# Side-chain replacements in a minibinder for a fungal Nudix hydrolase domain-containing protein

Target sequence: MALSQRSVKALDRLRAYKPPPTQWYNCPLTRRAAVLILLFPDRHGELKVVLTMRSAQLRNYAGQVSLPGGKADKLDESPWDVARREADEEIGLPMDDEKLRGFSVEHLCELPANLAKTELGVRPCVAFLCPNKSSVSSSSADANNNSIEEKLIPRLDPKEVAAVFTAPFHNFLRKGWEGEGPPPVQTDGRPEKWYRGSWVDWHETRWRMHNFYMPRPPPSPSLLRKPSSSTSPSTPGPDALDSLTTFRIWGMTARILIEAARVAYEEEPEFEHNSHFGDEDMIEKLLKMGRLSEIRKQGQILTKEVLREASKM

Starting binder sequence: MYLVYIEKVAYLSDLLIGSADSSDSLSDDDKKELKKIIKEAEKYVEENDPDGEVIVVKETEDD

Modelled complex:
């Protein structure tokens, strides 16, 4: 397995990355969450990322894509502990490298926490899945098909998600599809596009809403399905996931992937975006105001008045 | 265009429920469609992720 020069540099930048001070540990337990950005090399030595399909929504033909992750269970969990425990539960990535047999998960860095609109502090953890022998740099593609994607990704086990799939990591900075296969086909006659962005108004701020529409990956190694028979009483009929020709990576998941790729490749996206990384300053201000309380109430959201008050601090 | 989606606590993901065309003077039909989508999202939260949040935002078209 040989890494491209671009991938070697990207991993080195992630290993050297120093995030700003985090507010994550200042949040109450009920407000702490983490996600895992699990990187690995494809057969050409370029980085790919592991994603999940939580469920499919027939109405918009895009499904519910996310990174492995979830809420903290204990105050003594680090973001890494949370991300790894959740990945074990959701996609069967063991926390113990001995159970991976010949592979390891290297903790590269953590990115600034993102503030979800549900008032969770979401800490992205970046990891690299590699053979126990160190990766080697290489400028040439290897035609032998001994890639991690072919050998290790099929060993993952979708448990609490409908599927596990993979996507090219550098593509989250690009307007055009750079992965394998043709670009996705829109069923309503709209042009095929990997990237579509728009601005949304959220109280008195503007956020860039990013959408990445990838073609449905081929089955194994790039798409692993949870077995459709068995554990869910709601699935005797056709699985809505089987009807998807396009996977949509959007919203908070897309924002986190873009931020990670900006660090790794030291490049700016080809599209408009919010330039800041994460939300640590806003989290700090909200904590000082007494928001982000230990008890989470349904329907509690950041309001225009709360955000305006926080920005004055 | 209005987007109606759920930011889910349980899965740390965004689930699009629907979208409705917007205009400067929302017609009664446009308001009905938006209300229908919001009610669908509220039902989803109640049944599947009661800690989730229904988010309604106005999207401006951009290149």
């Amino acid at each position: 397995m040989a890494l491209s020069q671009r991938s070697v540099k990207a991993l080195d930048r992630l290993r050297a990355y120093k995030p700003p001070p985090t507010q994550w540990y200042n949040c109450p337990l009920t407000r702490r969450a983490a996600v895992l950005i699990l990187l690995f090399p494809d057969r050409h030595g370029e980085l790919k990322v592991v994603l999940t399909m939580r469920s499919a929504q027939l109405r918009n033909y895009a499904g519910q894509v996310s990174l492995p992750g979830g809420k903290a269970d204990k105050l003594d969990e680090s973001p890494w502990d949370v991300a790894r425990r959740e990945a074990d539960e959701e996609i069967g990535l063991p926390m113990d490298d001995e159970k991976l047999r010949g592979f390891s998960v290297e903790h590269l860095c953590e990115l600034p926490a993102n503030l979800a609109k549900t008032e969770l502090g979401v800490r992205p953890c970046v990891a690299f899945l590699c053979p126990n022998k160190s990766s080697v740099s290489s400028s040439s593609a290897d035609a032998n098909n001994n890639s991690i994607e072919e050998k290790l990704i099929p060993r993952l086990d979708p448990k609490e998600v409908a599927a596990v799939f993979t996507a090219p990591f550098h593509n989250f900075l690009r307007k055009g599809w750079e992965g394998e296969g043709p670009p996705p086909v829109q069923t309503d006659g709209r042009p095929e596009k990997w990237y579509r962005g728009s601005w949304v108004d959220w109280h008195e701020t503007r956020w860039r809403m990013h959408n990445f529409y990838m073609p449905r990956p081929p089955p194994s190694p790039s798409l692993l399905r949870k077995p459709s028979s068995s554990t869910s009483p709601s699935t005797p009929g056709p699985d809505a996931l089987d009807s998807l020709t396009t996977f949509r990576i959007w919203g908070m998941t897309a924002r986190i992937l873009i931020e990670a790729a900006r660090v790794a490749y030291e490049e700016e996206p080809e599209f408009e975006h919010n330039s800041h990384f994460g939300d640590e300053d806003m989290i700090e201000k909200l904590l000082k105001m007494g928001r982000l309380s230990e008890i989470r109430k349904q329907g509690q959201i950041l309001t225009k008045e709360v955000l305006r008050e926080a920005s004055k601090m | 265009m209005y987007l109606v989606y759920i930011e889910k606590v349980a899965y740390l993901s965004d689930l699009l429920i629907g979208s409705a065309d917007s205009s400067d003077s929302l017609s009664d039909d446009d308001k009905k469609e938006l209300k229908k989508i919001i009610k669908e999202a509220e039902k989803y939260v109640e049944e599947n992720d009661p800690d989730g949040e229904v988010i309604v935002v106005k999207e401006t078209e951009d290149d």

All structures and changes in binding were computed, and none was checked by experiment.

## Tyr11Asp and Glu33Asp

The first candidate, with Tyr11Asp and Glu33Asp in the binder, was predicted to boost binding. Loop residue 11 still lay against target Arg54 and hydrogen-bonded to it through its backbone, while helix residue 33 made no lasting contact in either form. Aspartate may suit the positive arginine, although no salt bridge appeared and neither replacement was isolated. This candidate became the parent.

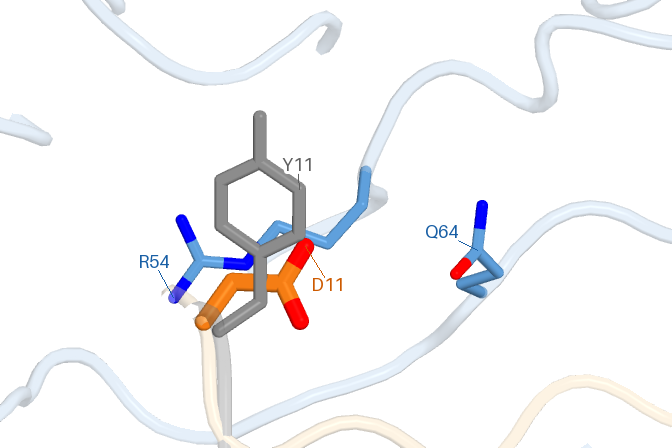
Tyr11Asp beside target Arg54 and Gln64, with the old side chain gray, the new one orange and target residues blue. The close-ups each come from a single predicted structure, whose polar contacts are dashed; some don't hold up in repeat predictions, and the text doesn't count them.

## Asp14Arg and Glu40Trp

This pair was predicted to diminish binding sharply, and no reliable complex emerged. In the parent, Asp14 on the second strand lay against target Trp250 and hydrogen-bonded to the Met252 backbone, while helical Glu40 bonded to target Tyr61. Losing either carboxylate could have been responsible. The parent was kept.

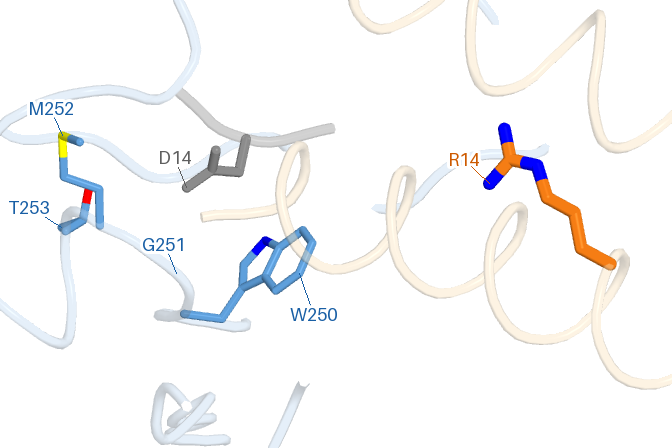
Asp14Arg laid onto the parent's pose, near target Trp250, Gly251, Met252 and Thr253.

## Asp14Lys, Glu61Phe and Asp63Ser

Together these replacements were predicted to be very harmful, leaving the binder's placement uncertain. Besides altering Asp14, they removed the acids that formed the tail's salt bridges, from Glu61 to target Arg206 and from Asp63 to target Arg208. The cause could not be assigned, and the candidate was dropped.

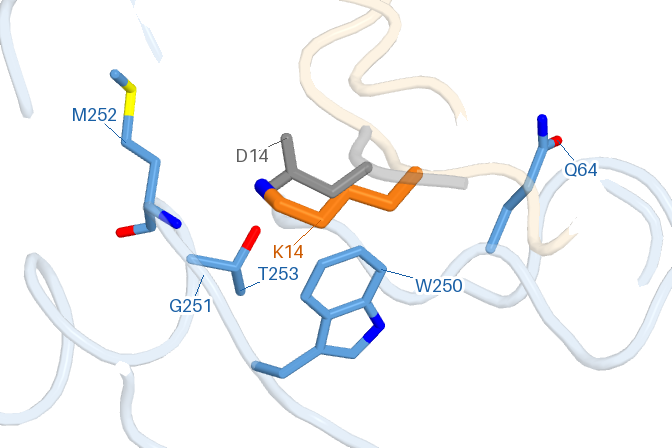
Asp14Lys with target Gln64 and Trp250 through Thr253.

## Glu59Asp

Glu59Asp was predicted to be harmless but gave no advantage. The shorter acid on the third strand kept the hydrogen bond to target Ser198 while losing close contact with Ser198 and Val200. Binder Thr60 also lost its backbone pairing with target Trp199. These losses apparently mattered little, and the parent stayed.

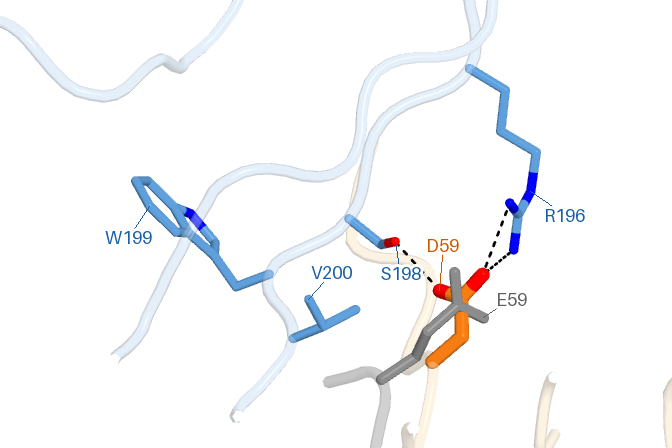
Glu59Asp with target Arg196, Ser198, Trp199 and Val200.

## Glu7Lys, Glu61Asp and Asp63Leu

A large loss of binding was predicted for this candidate, which had no dependable pose and was discarded. Glu7, on the first strand, had rested against target Ala116 and accepted hydrogen bonds from the Lys117 and Thr118 backbone, which a lysine side chain cannot do. Shortening Glu61 and making residue 63 hydrophobic may also have disrupted the tail's salt bridges.

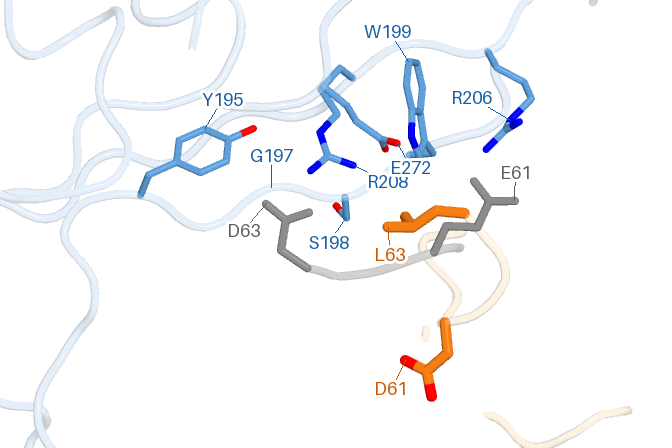
Asp63Leu and Glu61Asp laid onto the parent's pose, near target Gly197, Trp199, Arg206 and Arg208.

## Asp11Phe and Ser13Phe

The two phenylalanines were predicted to diminish binding severely, with no credible docking, and were rejected. Asp11 had contacted target Arg54, and Ser13 on the second strand had hydrogen-bonded to target Gln64. Because the starting design accommodated tyrosine at position 11, replacing the small, polar Ser13 seemed the likelier problem.

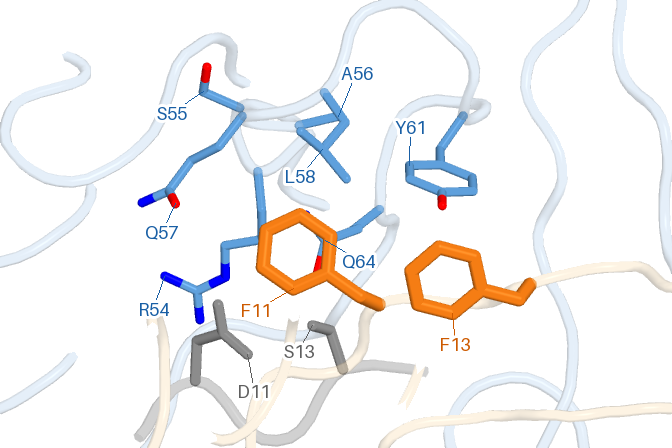
Asp11Phe and Ser13Phe laid onto the parent's pose, near target Arg54, Tyr61 and Gln64.

## Ala10Arg

Predicted binding was essentially unchanged by Ala10Arg. Neither side chain at this loop position held a contact with the target, which probably explained the tolerance. Neighboring Asp11 gained a backbone hydrogen bond to target Ser66, but the parent was retained.

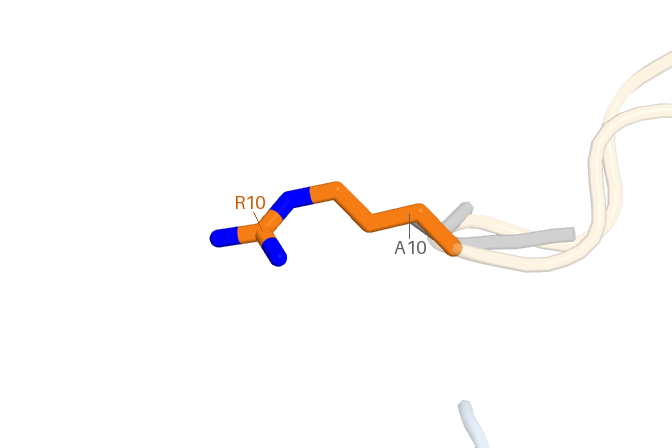
Ala10Arg, with no target residue near enough to be drawn.

## Tyr5Met, Asp14Trp and Glu61Trp

This combination was predicted to be strongly harmful and yielded no trustworthy complex. Tyr5 on the first strand had lain against target Met209 and Trp250, and methionine offered no equivalent flat ring. The tryptophans also displaced the acids that had engaged target Met252 and Arg206. Any of these changes could have mattered, and none was kept.

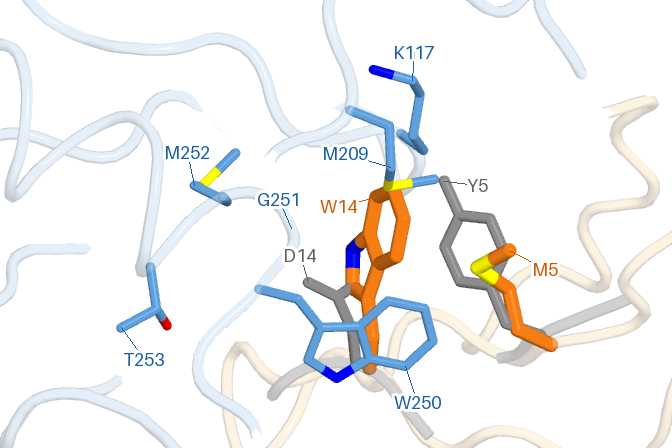
Asp14Trp and Tyr5Met with target Lys117, Met209, Trp250 and Met252.

## Glu53Ser

On its own, Glu53Ser was predicted to diminish binding greatly, and the pose became unreliable. Glu53 on the third strand had only grazed target Lys117 and Thr118, so its contacts did not explain the result. Its negative charge may have complemented the basic surface nearby. Glutamate was retained.

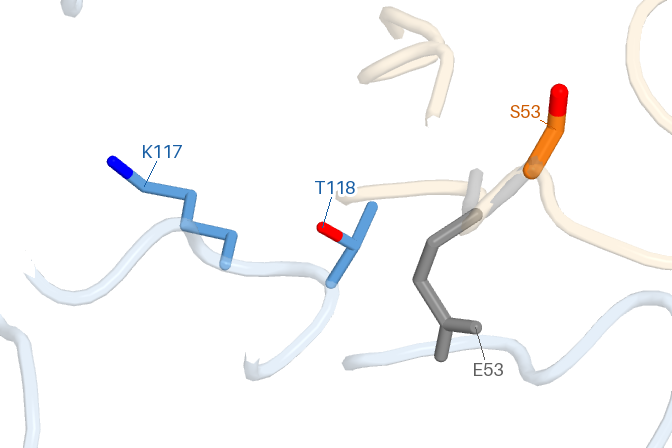
Glu53Ser with target Lys117 and Thr118.

## Val9Ala

Trimming loop residue Val9 to alanine was predicted to be helpful. Valine had touched target Lys71 and Thr118, whereas alanine touched only Thr118. Binder Asp51 gained a salt bridge to Lys71, suggesting that the smaller side chain freed the lysine to pair with it. Binder Glu53 also settled against target Lys117, although Glu7 lost a hydrogen bond to target Thr118. This candidate became the parent.

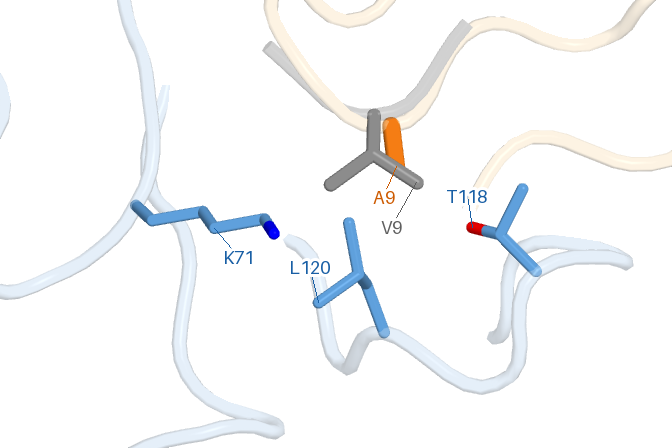
Val9Ala with target Lys71, Thr118 and Leu120.

## Ile17Glu

Ile17Glu was predicted to be highly harmful, and the binder could not be placed with confidence. Ile17 had no persistent target contact to lose. Isoleucine favors strands and buries well, so glutamate may instead have unsettled the binder's second strand. The replacement was dropped.

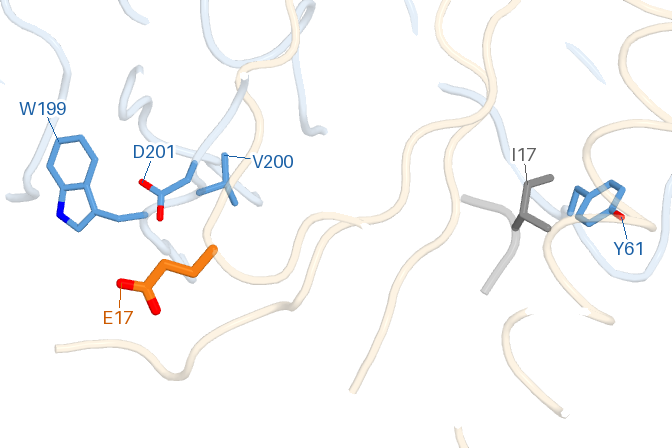
Ile17Glu laid onto the parent's pose, near target Tyr61, Trp199, Val200 and Asp201.

## Gly52Arg

A steep fall in binding was predicted for Gly52Arg, which gave no convincing complex. Gly52, in the loop before the third strand, had only brushed target Thr118 and Arg296. Arginine may have crowded this spot, repelled Arg296 or disfavored a backbone bend that glycine allowed. The parent was kept.

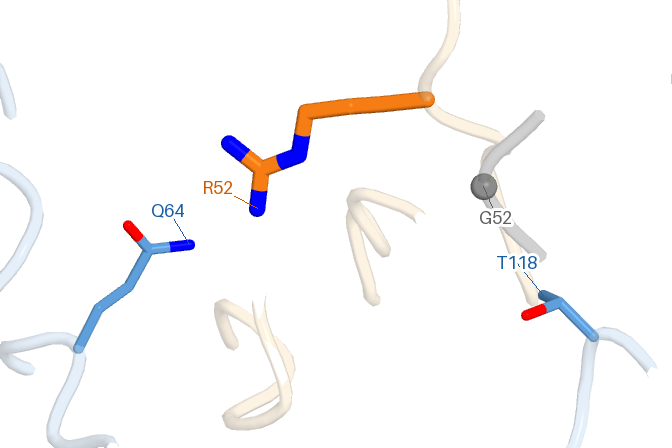
Gly52Arg with target Gln64 and Thr118.

## Glu59Phe and Asp62Ser

This candidate was predicted to diminish binding and was not adopted. Phe59 lay against target Gly197, Ser198 and Met209 but lost the hydrogen bond to Ser198, and binder Thr60 lost its backbone pairing with target Trp199. In the tail, Ser62 exchanged a salt bridge to target Arg208 for a hydrogen bond and paired with the Gly197 backbone. These new contacts apparently did not make up for the changes.

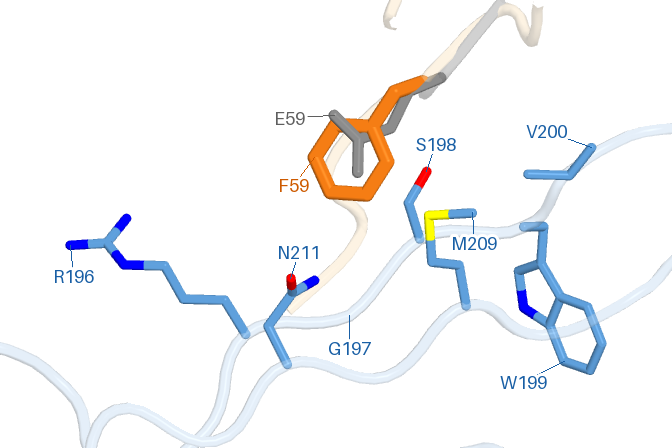
Glu59Phe with target Gly197, Ser198, Trp199 and Met209.

## Asp11Phe, Ser13Pro and Asp62Ser

These replacements were predicted to be very harmful, and the binder shifted on the target. Phe11 still touched target Arg54 but lost the backbone hydrogen bond, Pro13 hardly reached target Gln64, and Ser62 lacked the salt bridge to target Arg208. Binder Tyr5, Ala9 and Leu12 also lost contacts. Proline, which has no backbone NH, may have distorted the second strand. The candidate was discarded.

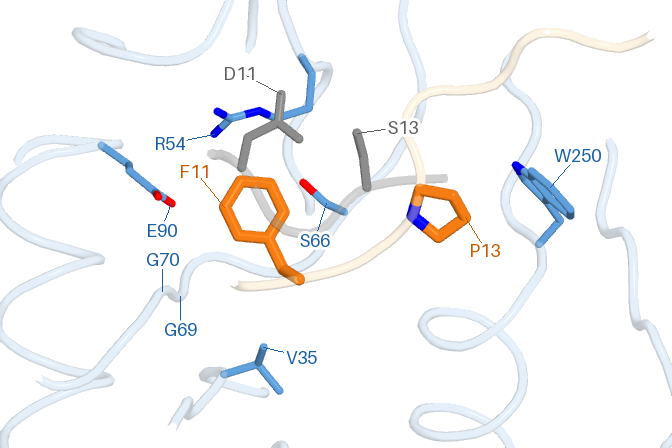
Asp11Phe and Ser13Pro, with the parent laid onto the new pose, near target Val35, Arg54, Ser66 and Gly70.

## Glu59Thr

Glu59Thr was predicted to be neutral for binding, so the parent stayed. Threonine lost the hydrogen bond to target Ser198 and only skimmed that strand, while binder Leu3 gained contact with target Met209. Neither the charge nor the hydrogen bond at position 59 appeared essential.

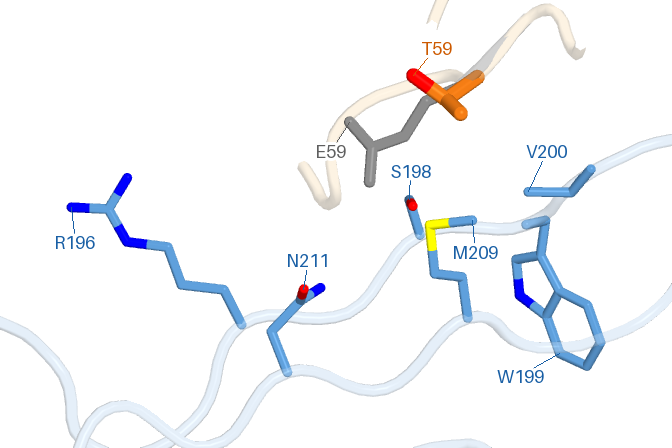
Glu59Thr with target Ser198, Trp199, Val200 and Met209.

## Asp14Tyr, Ile55Gln and Glu61Ala

Binding was predicted to diminish greatly with this set, which was rejected. Tyr14 still contacted target Trp250 and bonded to the Met252 backbone, but lost its own backbone hydrogen bond to Trp250. On the third strand, polar Gln55 kept isoleucine's contact with target Lys117 but not with Trp202. Ala61 gave up only faint contacts, so the other two replacements were the likelier causes.

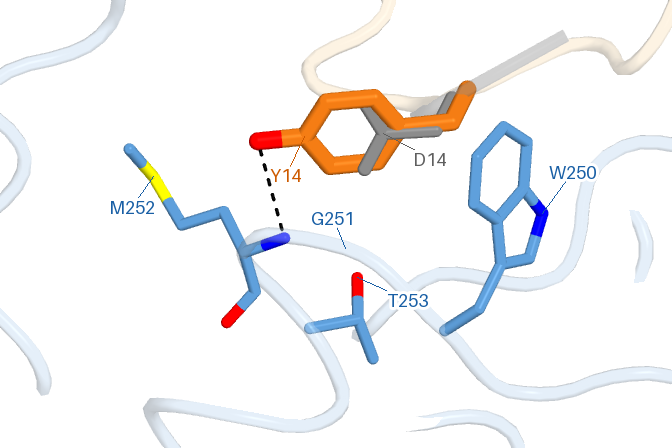
Asp14Tyr with target Trp250, Gly251, Met252 and Thr253.

## Lys8Met, Ser19Thr and Asp62Ser

This trio was predicted to boost binding and was carried forward. On the first strand, Met8 lost lysine's hydrogen bond to target Gln64, which bonded to binder Ser13 instead. Residue 19 on the second strand remained without steady contact. Ser62 gave up the salt bridge to target Arg208 but removed a negative charge near target Glu272, and binder Thr60 and Glu61 gained contacts with target Trp199. The tail may have seated better, but no single replacement could be credited.

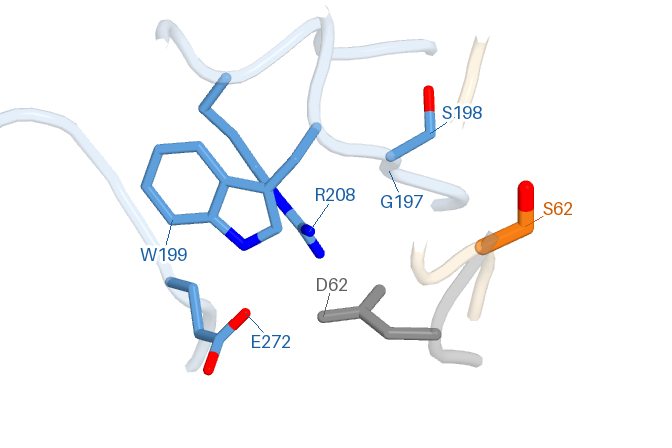
Asp62Ser with target Gly197, Ser198, Trp199, Arg208 and Glu272.

## The resulting design

The best design combined Lys8Met, Val9Ala, Tyr11Asp, Ser19Thr, Glu33Asp and Asp62Ser. It had a confidently modelled interface and was predicted to bind far better than the starting design.

Final binder sequence: MYLVYIEMAADLSDLLIGTADSSDSLSDDDKKDLKKIIKEAEKYVEENDPDGEVIVVKETESD

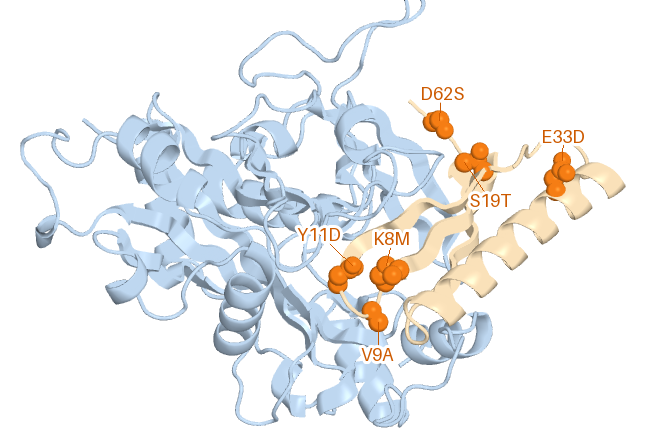
The whole complex, with the target pale blue, the binder pale orange and side chains that differ from the start as orange spheres.

## What the predictions favored

The predictions favored a binder that met this target's nonpolar patches with hydrophobic strand residues. Binder Tyr5 and Leu16 lay against target Trp250, Leu12 against target Ala33, Gly70 and Val122, and Ile55 and Val57 against target Trp202. Hydrogen bonds ran from binder Glu7 to target Lys117, Asp11 to target Arg54, Ser13 to target Gln64, Asp14 to target Trp250 and Met252, and Thr60 to target Trp199.

Acids suited the basic surroundings, with binder Glu40, Asp51, Glu53, Glu61 and Asp63 pairing with target Arg59, Lys71, Arg296, Arg206 and Arg208, respectively. Small alanine was preferred to valine at binder position 9. Position 10 tolerated arginine, position 59 tolerated aspartate or threonine, and position 62 did not need an acid.

The clearest replacements to avoid were Ile17Glu, Gly52Arg and Glu53Ser, each predicted to be very harmful alone despite the original residue's slight or absent contacts. Basic or aromatic residues at position 14, phenylalanine or proline at 13, and lysine at 7 also appeared disfavored, although they were only tried alongside other replacements.